Mutating a minibinder against an SseB N-terminal domain-containing protein

The target is the SseB protein N-terminal domain-containing protein from Phycisphaerae, or possibly one domain of it.

Target sequence: MSQASDFDELVERSRMIANKLGEQALWKAAVSLESWYFLGAGPEGDEAPAIGSLEGKPFVLVFTDQDRASDFGRRQNMRRSDARGASRSAEEMDPLVMNMDLPDAIDYMRQLKDAGVEGALFNSGAYAFQSSLIELIDRYERASRG

Starting binder sequence: SMSPRERLRVLFEEYMDAKRAGDEERAAEARARLMAEFVEVAKEYYRERGEEIPEEDLNNPSKHPKEVLELFLGL

Modelled complex:
Amino acid sequence: MSQASDFDELVERSRMIANKLGEQALWKAAVSLESWYFLGAGPEGDEAPAIGSLEGKPFVLVFTDQDRASDFGRRQNMRRSDARGASRSAEEMDPLVMNMDLPDAIDYMRQLKDAGVEGALFNSGAYAFQSSLIELIDRYERASRG
Amino acid sequence: SMSPRERLRVLFEEYMDAKRAGDEERAAEARARLMAEFVEVAKEYYRERGEEIPEEDLNNPSKHPKEVLELFLGL
Repeated sequence: MSQASDFDELVERSRMIANKLGEQALWKAAVSLESWYFLGAGPEGDEAPAIGSLEGKPFVLVFTDQDRASDFGRRQNMRRSDARGASRSAEEMDPLVMNMDLPDAIDYMRQLKDAGVEGALFNSGAYAFQSSLIELIDRYERASRG
Repeated sequence: SMSPRERLRVLFEEYMDAKRAGDEERAAEARARLMAEFVEVAKEYYRERGEEIPEEDLNNPSKHPKEVLELFLGL
């Protein structure tokens, strides 16, 4: 699977069959990517991957490509600007997108798991998919065994 | 003539085009065509192997063997 794989299509196909084969194919594609993308959050110069909430539990926001991260972050910044009633420059609308190769991303997931983060929410939106960090790490480790 | 994989792919693309356009009626019609074609593809699979499946399971994607589901998934 390339980084440009159509994850939205795979998510929808997997939903239609509603069994573990579809779920397995989806996660195999996700852990076969070279890199995962994140939104930088927090104080300038000390940014970390953004953490969202799903059903009252903390989930790290993950994206399968840079464009998805950038689009989501830009929309989020626009909503924040509108809510404050403040005018923002084009530069302030641009999100900080961070990327990690998969070994580094998984090491970070282990740190987040130890810190109490429940899971990862991939591609937030209509075709989002999620996993607990415990399961995600296990899927990566099994996919990387020779 | 198109392979089973290509027939399913074309119909799935029609379904996704309708969904992305927000055209609920077209999406429902495309979904019905896709699922009907999936049933036909599954019947071909069983016929070629001399196998049978309960009639009620033909319309349940989760009841088919891995090889048939992989065609649906585009794998």

All structures and binding outcomes here are computed predictions, and none comes from an experiment.

1. What happens when the starting design, our first reference, receives F12Y/K19A/E70D in helices 1 and 3? Predicted binding is far weaker. In the reference, binder Phe12 lies against target Glu9, Glu12 and Arg13, binder Lys19 forms a salt bridge with target Glu12, and binder Glu70 only grazes target Leu21. The variant cannot be placed reliably on the target. Removing the lysine's charge or adding a hydroxyl to the ring could each be costly, but their effects cannot be separated.

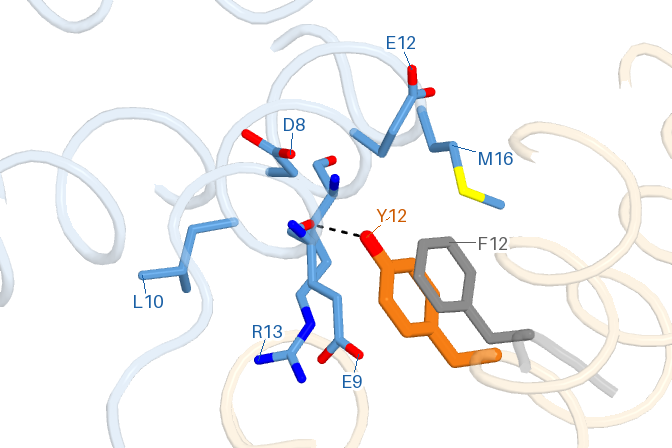
F12Y is shown near target Glu9, Glu12 and Arg13, with the old side chain gray, the new one orange and target residues blue. Only one of the repeated predictions is pictured each time, with dashes for its possible hydrogen bonds; the text follows the consensus of the predictions, so the two can differ.

2. How does Y15M, in helix 1, fare? It ranks worse. Methionine still touches target Glu12 and Met16, as the tyrosine does, but the hydrogen bond to Glu12 is gone. This suggests that the tyrosine's hydroxyl adds something beyond packing.

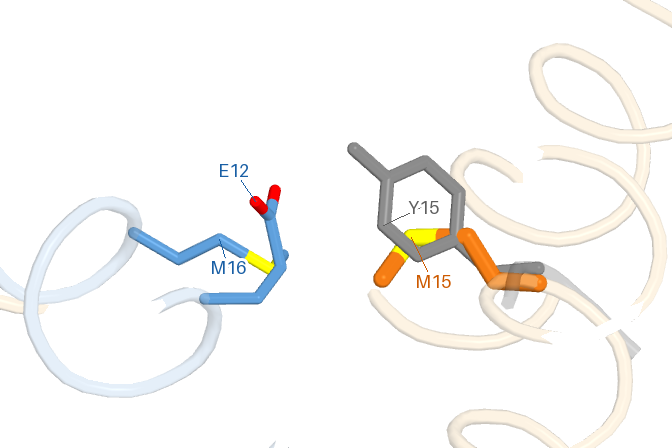
Y15M is shown with target Glu12 and Met16.

3. What does R31I do in helix 2? It makes a much poorer predicted binder. Binder Arg31 rests against target Met16, whereas the variant has no trustworthy bound arrangement. Arginine's long, flexible stem may reach that methionine in a way that short, branched isoleucine cannot.

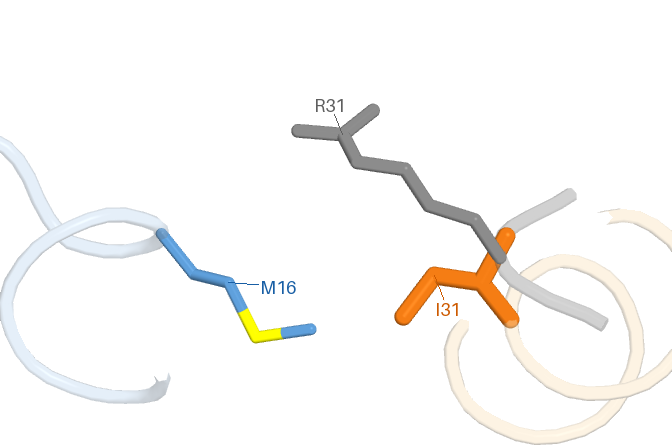
R31I is shown beside target Met16.

4. And R20Q, in helix 1? This mutation is predicted to diminish binding. Binder Arg20 makes a salt bridge with target Glu9, while glutamine hydrogen-bonds to target Asp8. Binder Phe72 also loses its packing against target Arg13. A neutral hydrogen bond seems a poor exchange for a charge pair on this acidic patch.

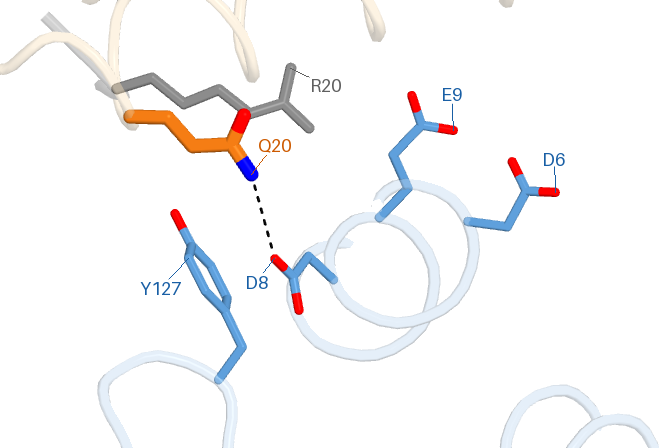
R20Q is shown with target Asp6, Asp8, Glu9 and Tyr127.

5. What follows from M16Q, a turn earlier in the same helix? The variant ranks far worse. The binder's own Met16 sits against target Glu9, Glu12 and Tyr127, and with glutamine no dependable complex emerges. Despite the nearby charges, the site probably favors a nonpolar partner for the glutamates' carbon stems and the tyrosine ring.

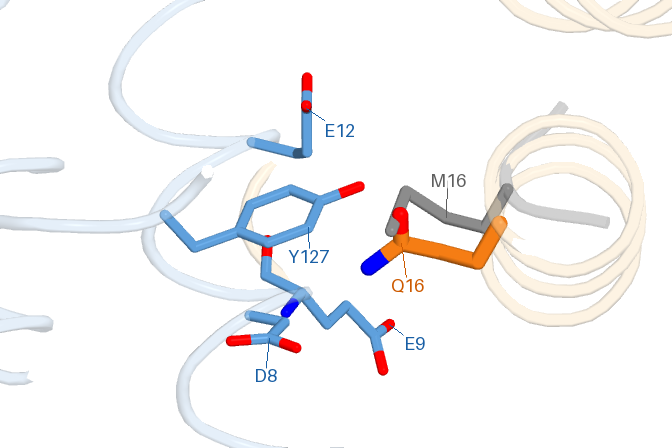
M16Q is shown among target Asp8, Glu9, Glu12 and Tyr127.

6. What about M16F at that position? Predicted binding is stronger. Phenylalanine keeps the contacts with target Glu9, Glu12 and Tyr127 and also reaches Asp8, so its broad nonpolar ring likely covers the patch more fully. This variant becomes the reference.

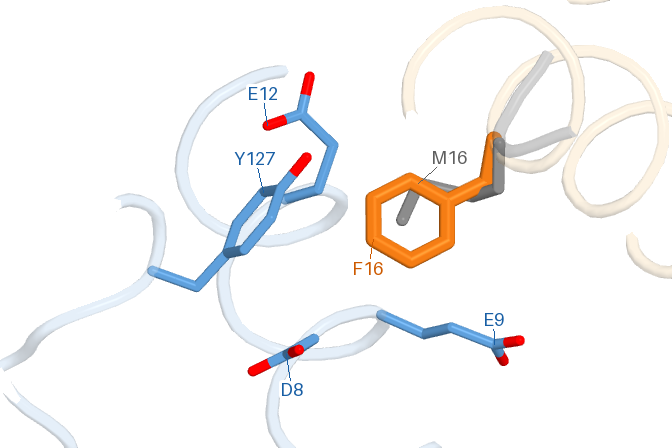
M16F is shown among target Asp8, Glu9, Glu12 and Tyr127.

7. Does reversing a charge in helix 1 with R9D matter? The ranking is essentially unchanged. Binder Arg9 only brushes target Arg13, whereas aspartate forms a salt bridge with it. However, binder Phe12 loses contact with target Glu9 and Glu12, and binder Phe16 with target Asp8, which may cancel the gain. The reference stays as it is.

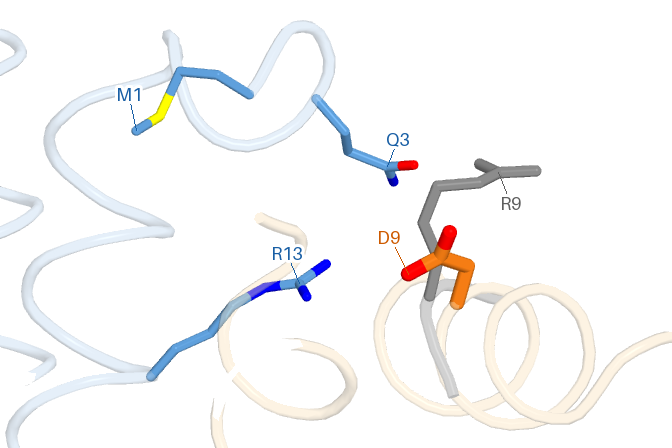
R9D is shown with target Met1, Gln3 and Arg13.

8. What if that mutation comes as part of R9D/E13K/L58V? The result is a better predicted binder. Binder Asp9 again pairs with target Arg13. A turn along helix 1, Glu13 has no consistent partner, but its replacement Lys13 forms a salt bridge with target Glu9, despite lying near the positive target Arg13. Binder loop position 58 makes no lasting contact as either leucine or valine. Nearby, binder Ser62 gains a backbone hydrogen bond to target Asn19, while binder Pro61 eases away from target Ile17. Since R9D alone changes little, the added charge pair is a plausible contributor, though an indirect effect of L58V cannot be excluded. All three mutations join M16F in the new reference.

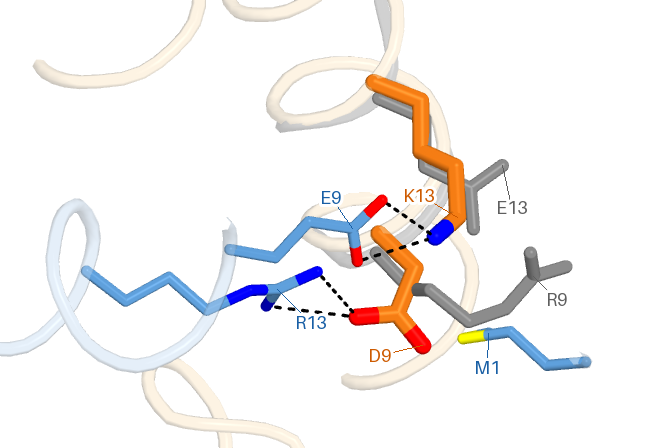
E13K and R9D are shown with target Met1, Glu9 and Arg13.

9. How does the design respond to L34F in helix 2? It ranks far worse. Both leucine and phenylalanine touch target Met16, while packing against target Asn19 passes from binder Leu69 to Ser62. The larger ring may shift the fit, but these modest contact changes do not explain so large a drop.

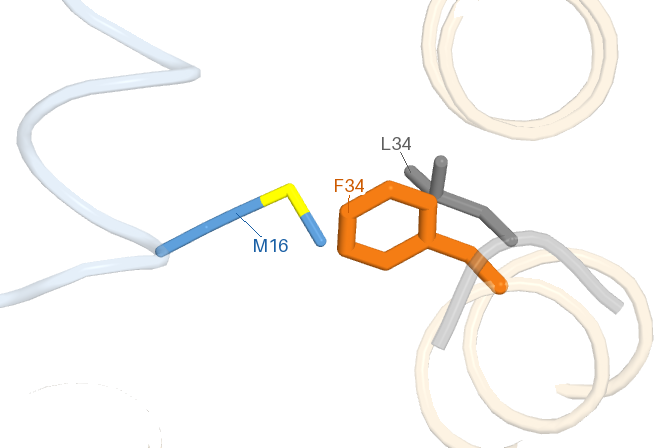
L34F is shown beside target Met16.

10. What comes of Y15W/P61A/F72Y, spanning helix 1, the loop and helix 3? Predicted binding is much weaker. Binder Trp15 keeps the tyrosine's packing but lacks its hydrogen bond to target Glu12, and binder position 61 remains marginal. Binder Tyr72 retains the backbone hydrogen bond to target Arg13 and the contact with Ile17, but no longer nestles against Arg13 or Met16. Binder Lys19, Arg31 and Leu69 lose packing too. The enlarged rings may fit badly, although no single mutation can be blamed.

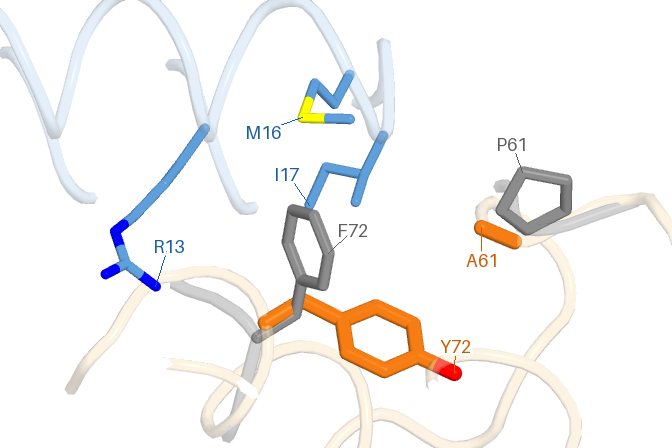
F72Y and P61A are shown with target Arg13, Met16 and Ile17.

11. Where does F12W, in helix 1, leave us? It gives a poorer predicted binder. Binder Phe12 now spans target Glu9, Glu12, Arg13 and Met16, of which tryptophan keeps only Arg13 and Met16. Binder Lys13 also loses its salt bridge to target Glu9, and binder Phe16 its contact with target Asp8. The bulkier ring appears to unsettle its neighbors.

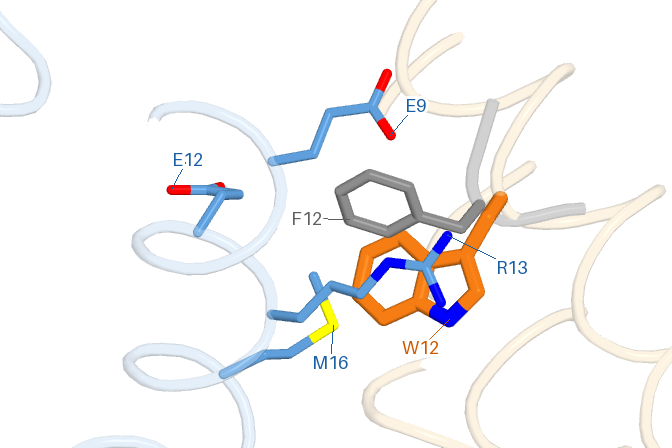
F12W is shown with target Glu9, Glu12, Arg13 and Met16.

12. What is the effect of D9E/F16L/F38Y, in helices 1 and 2? The combination is predicted to diminish binding sharply. Glutamate at binder position 9 preserves the salt bridge to target Arg13. Binder Leu16, however, touches only target Glu9, giving up Asp8, Glu12 and Tyr127, and binder Tyr38 loses the phenylalanine's contact with target Ile17. The hydrogen bond from binder Ser62 also disappears. Reduced packing is a likely cause, but each mutation's share is unknown.

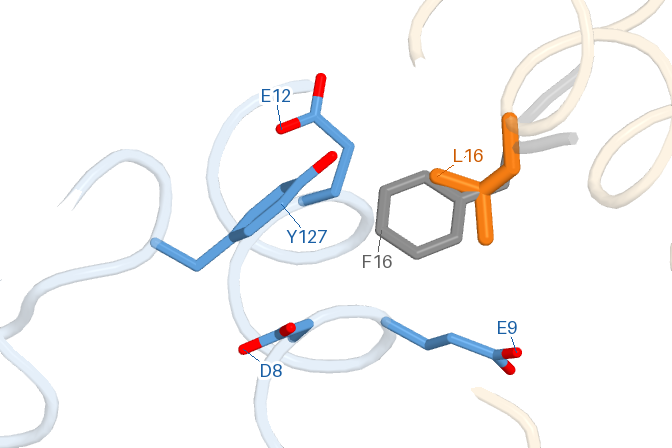
F16L is shown among target Asp8, Glu9, Glu12 and Tyr127.

13. How about R31K/L34A/L69F, in helices 2 and 3? This variant ranks far worse. In the reference, binder Arg31 and Leu34 both meet target Met16, and binder Leu69 lies against target Ile17, Asn19 and Leu21. The variant's placement is too uncertain to read contacts from. Less cover for the methionine and crowding by the new ring are both possible explanations.

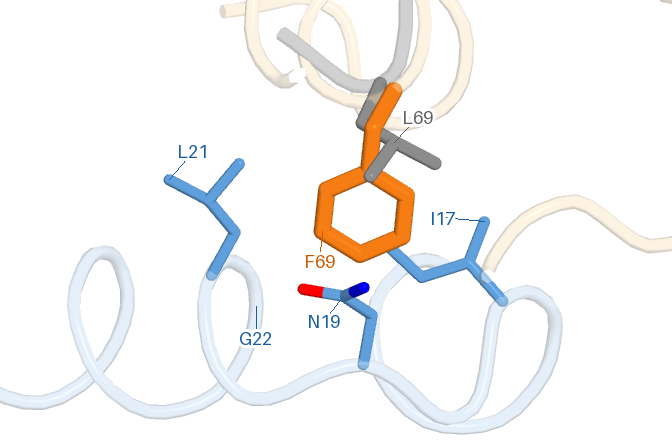
L69F is shown near target Ile17, Asn19, Leu21 and Gly22, with the variant overlaid on the reference's pose.

14. What should we expect of Y15F/R31L/S62Q, in helix 1, helix 2 and the loop? It is a much poorer predicted binder. Binder Phe15 and Leu31 both still touch target Met16, and binder Gln62 keeps the backbone hydrogen bond to target Asn19. The losses lie on the target's acidic patch: Glu12 loses its hydrogen bond from binder position 15, Glu9 its salt bridge with binder Lys13, and both their contact with binder Phe12. The missing hydroxyl echoes Y15M, though it is not isolated here.

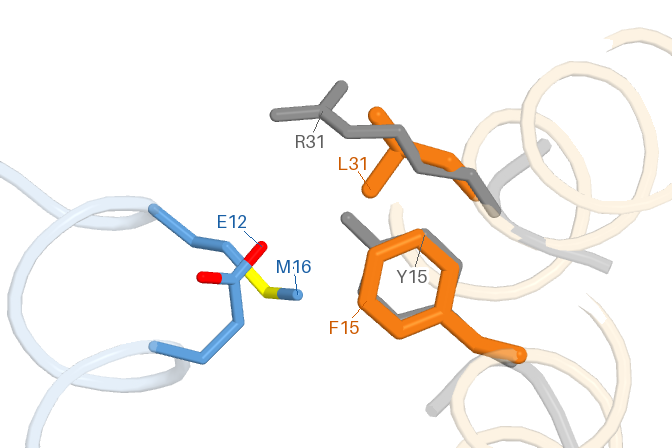
Y15F and R31L are shown with target Glu12 and Met16.

15. How does F16Y/K19I/L73H, in helices 1 and 3, compare? Predicted binding is far weaker. Binder Tyr16 gains a hydrogen bond to the backbone of target Glu9 but loses target Tyr127. Binder Ile19 cannot make the lysine's salt bridge to target Glu12. Binder His73 keeps the leucine's contacts with target Leu21 and Gly22 but loses Arg13 and Ile17, and binder Arg31 and Leu69 also shed contacts. Together these losses seem to outweigh new packing by binder Lys13 and Leu75.

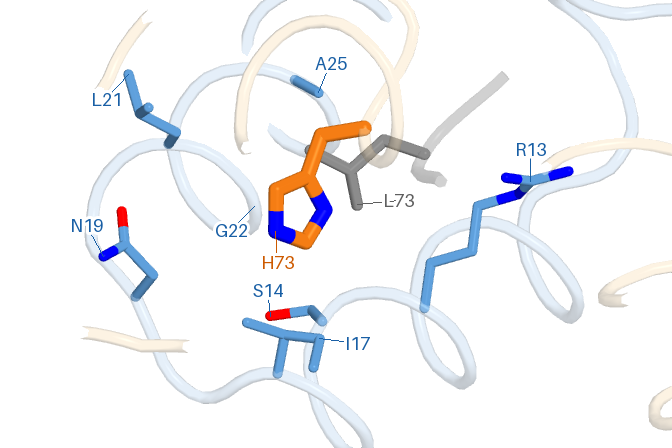
L73H is shown with target residues including Arg13, Ile17, Leu21 and Gly22.

16. What does F12K/K13N/F16Y do to helix 1's performance? The variant ranks far worse. In the reference, both phenylalanines lie against target Glu9 and Glu12, and binder Lys13 pairs with that same Glu9. No reliable complex is predicted for the variant. Losing a ring and a charge pair together could account for this, but there are no new contacts to confirm it.

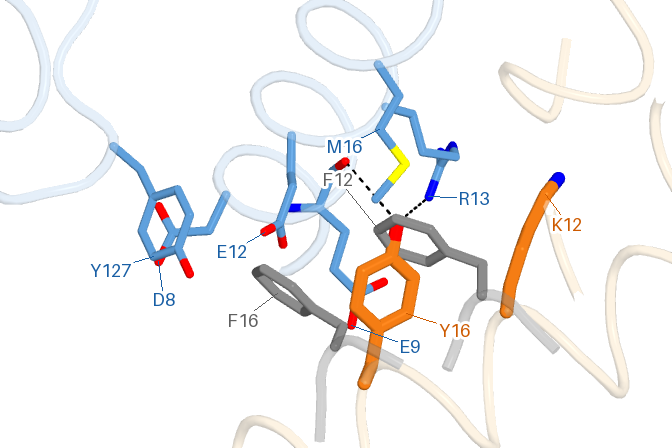
F16Y and F12K are shown with target Asp8, Glu9, Glu12, Arg13, Met16 and Tyr127.

The best design overall is variant 8, which carries R9D/E13K/M16F/L58V. It ranks far better than the starting design, and its interface is predicted with confidence.

Final binder sequence: SMSPRERLDVLFKEYFDAKRAGDEERAAEARARLMAEFVEVAKEYYRERGEEIPEEDVNNPSKHPKEVLELFLGL

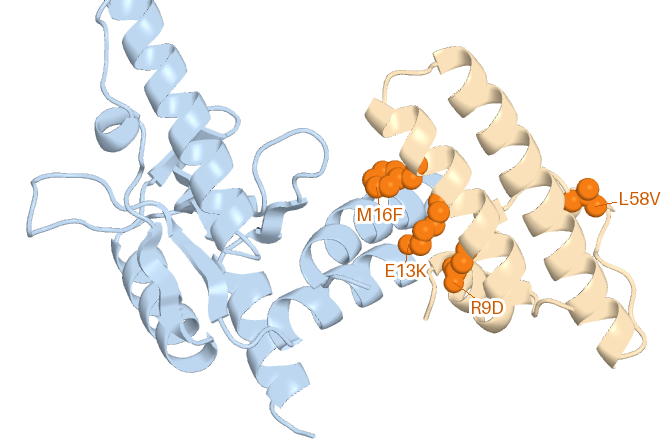
The whole final complex is shown with the target pale blue, the binder pale orange and the side chains that differ from the start as orange spheres.

So what does this target want from a binder? Along binder helix 1, the predictions favor aromatic rings flanked by complementary charges. Phe12 covers the target helix from Glu9 to Met16. Binder Phe16, the only improvement traced to a single mutation, covers target Asp8, Glu9, Glu12 and Tyr127. Binder Tyr15 and Lys19 offer target Glu12 a hydrogen bond and a salt bridge, while binder Asp9 and Lys13 pair with target Arg13 and Glu9, respectively.

Farther along, the predictions favor mostly nonpolar packing. Binder Arg31 and Leu34 meet target Met16, and binder Phe38, Leu69, Phe72 and Leu73 gather around target Ile17, with the two leucines of helix 3 extending to target Leu21. Binder Ser62 and Phe72 add backbone hydrogen bonds.

The single mutations argue against extra bulk at binder positions 12 and 34, a polar amide at 16, and giving up Tyr15, Arg20 or Arg31. Added polarity at positions 38, 72 and 73 also looks unfavorable in the predictions, though that evidence comes only from combined mutations.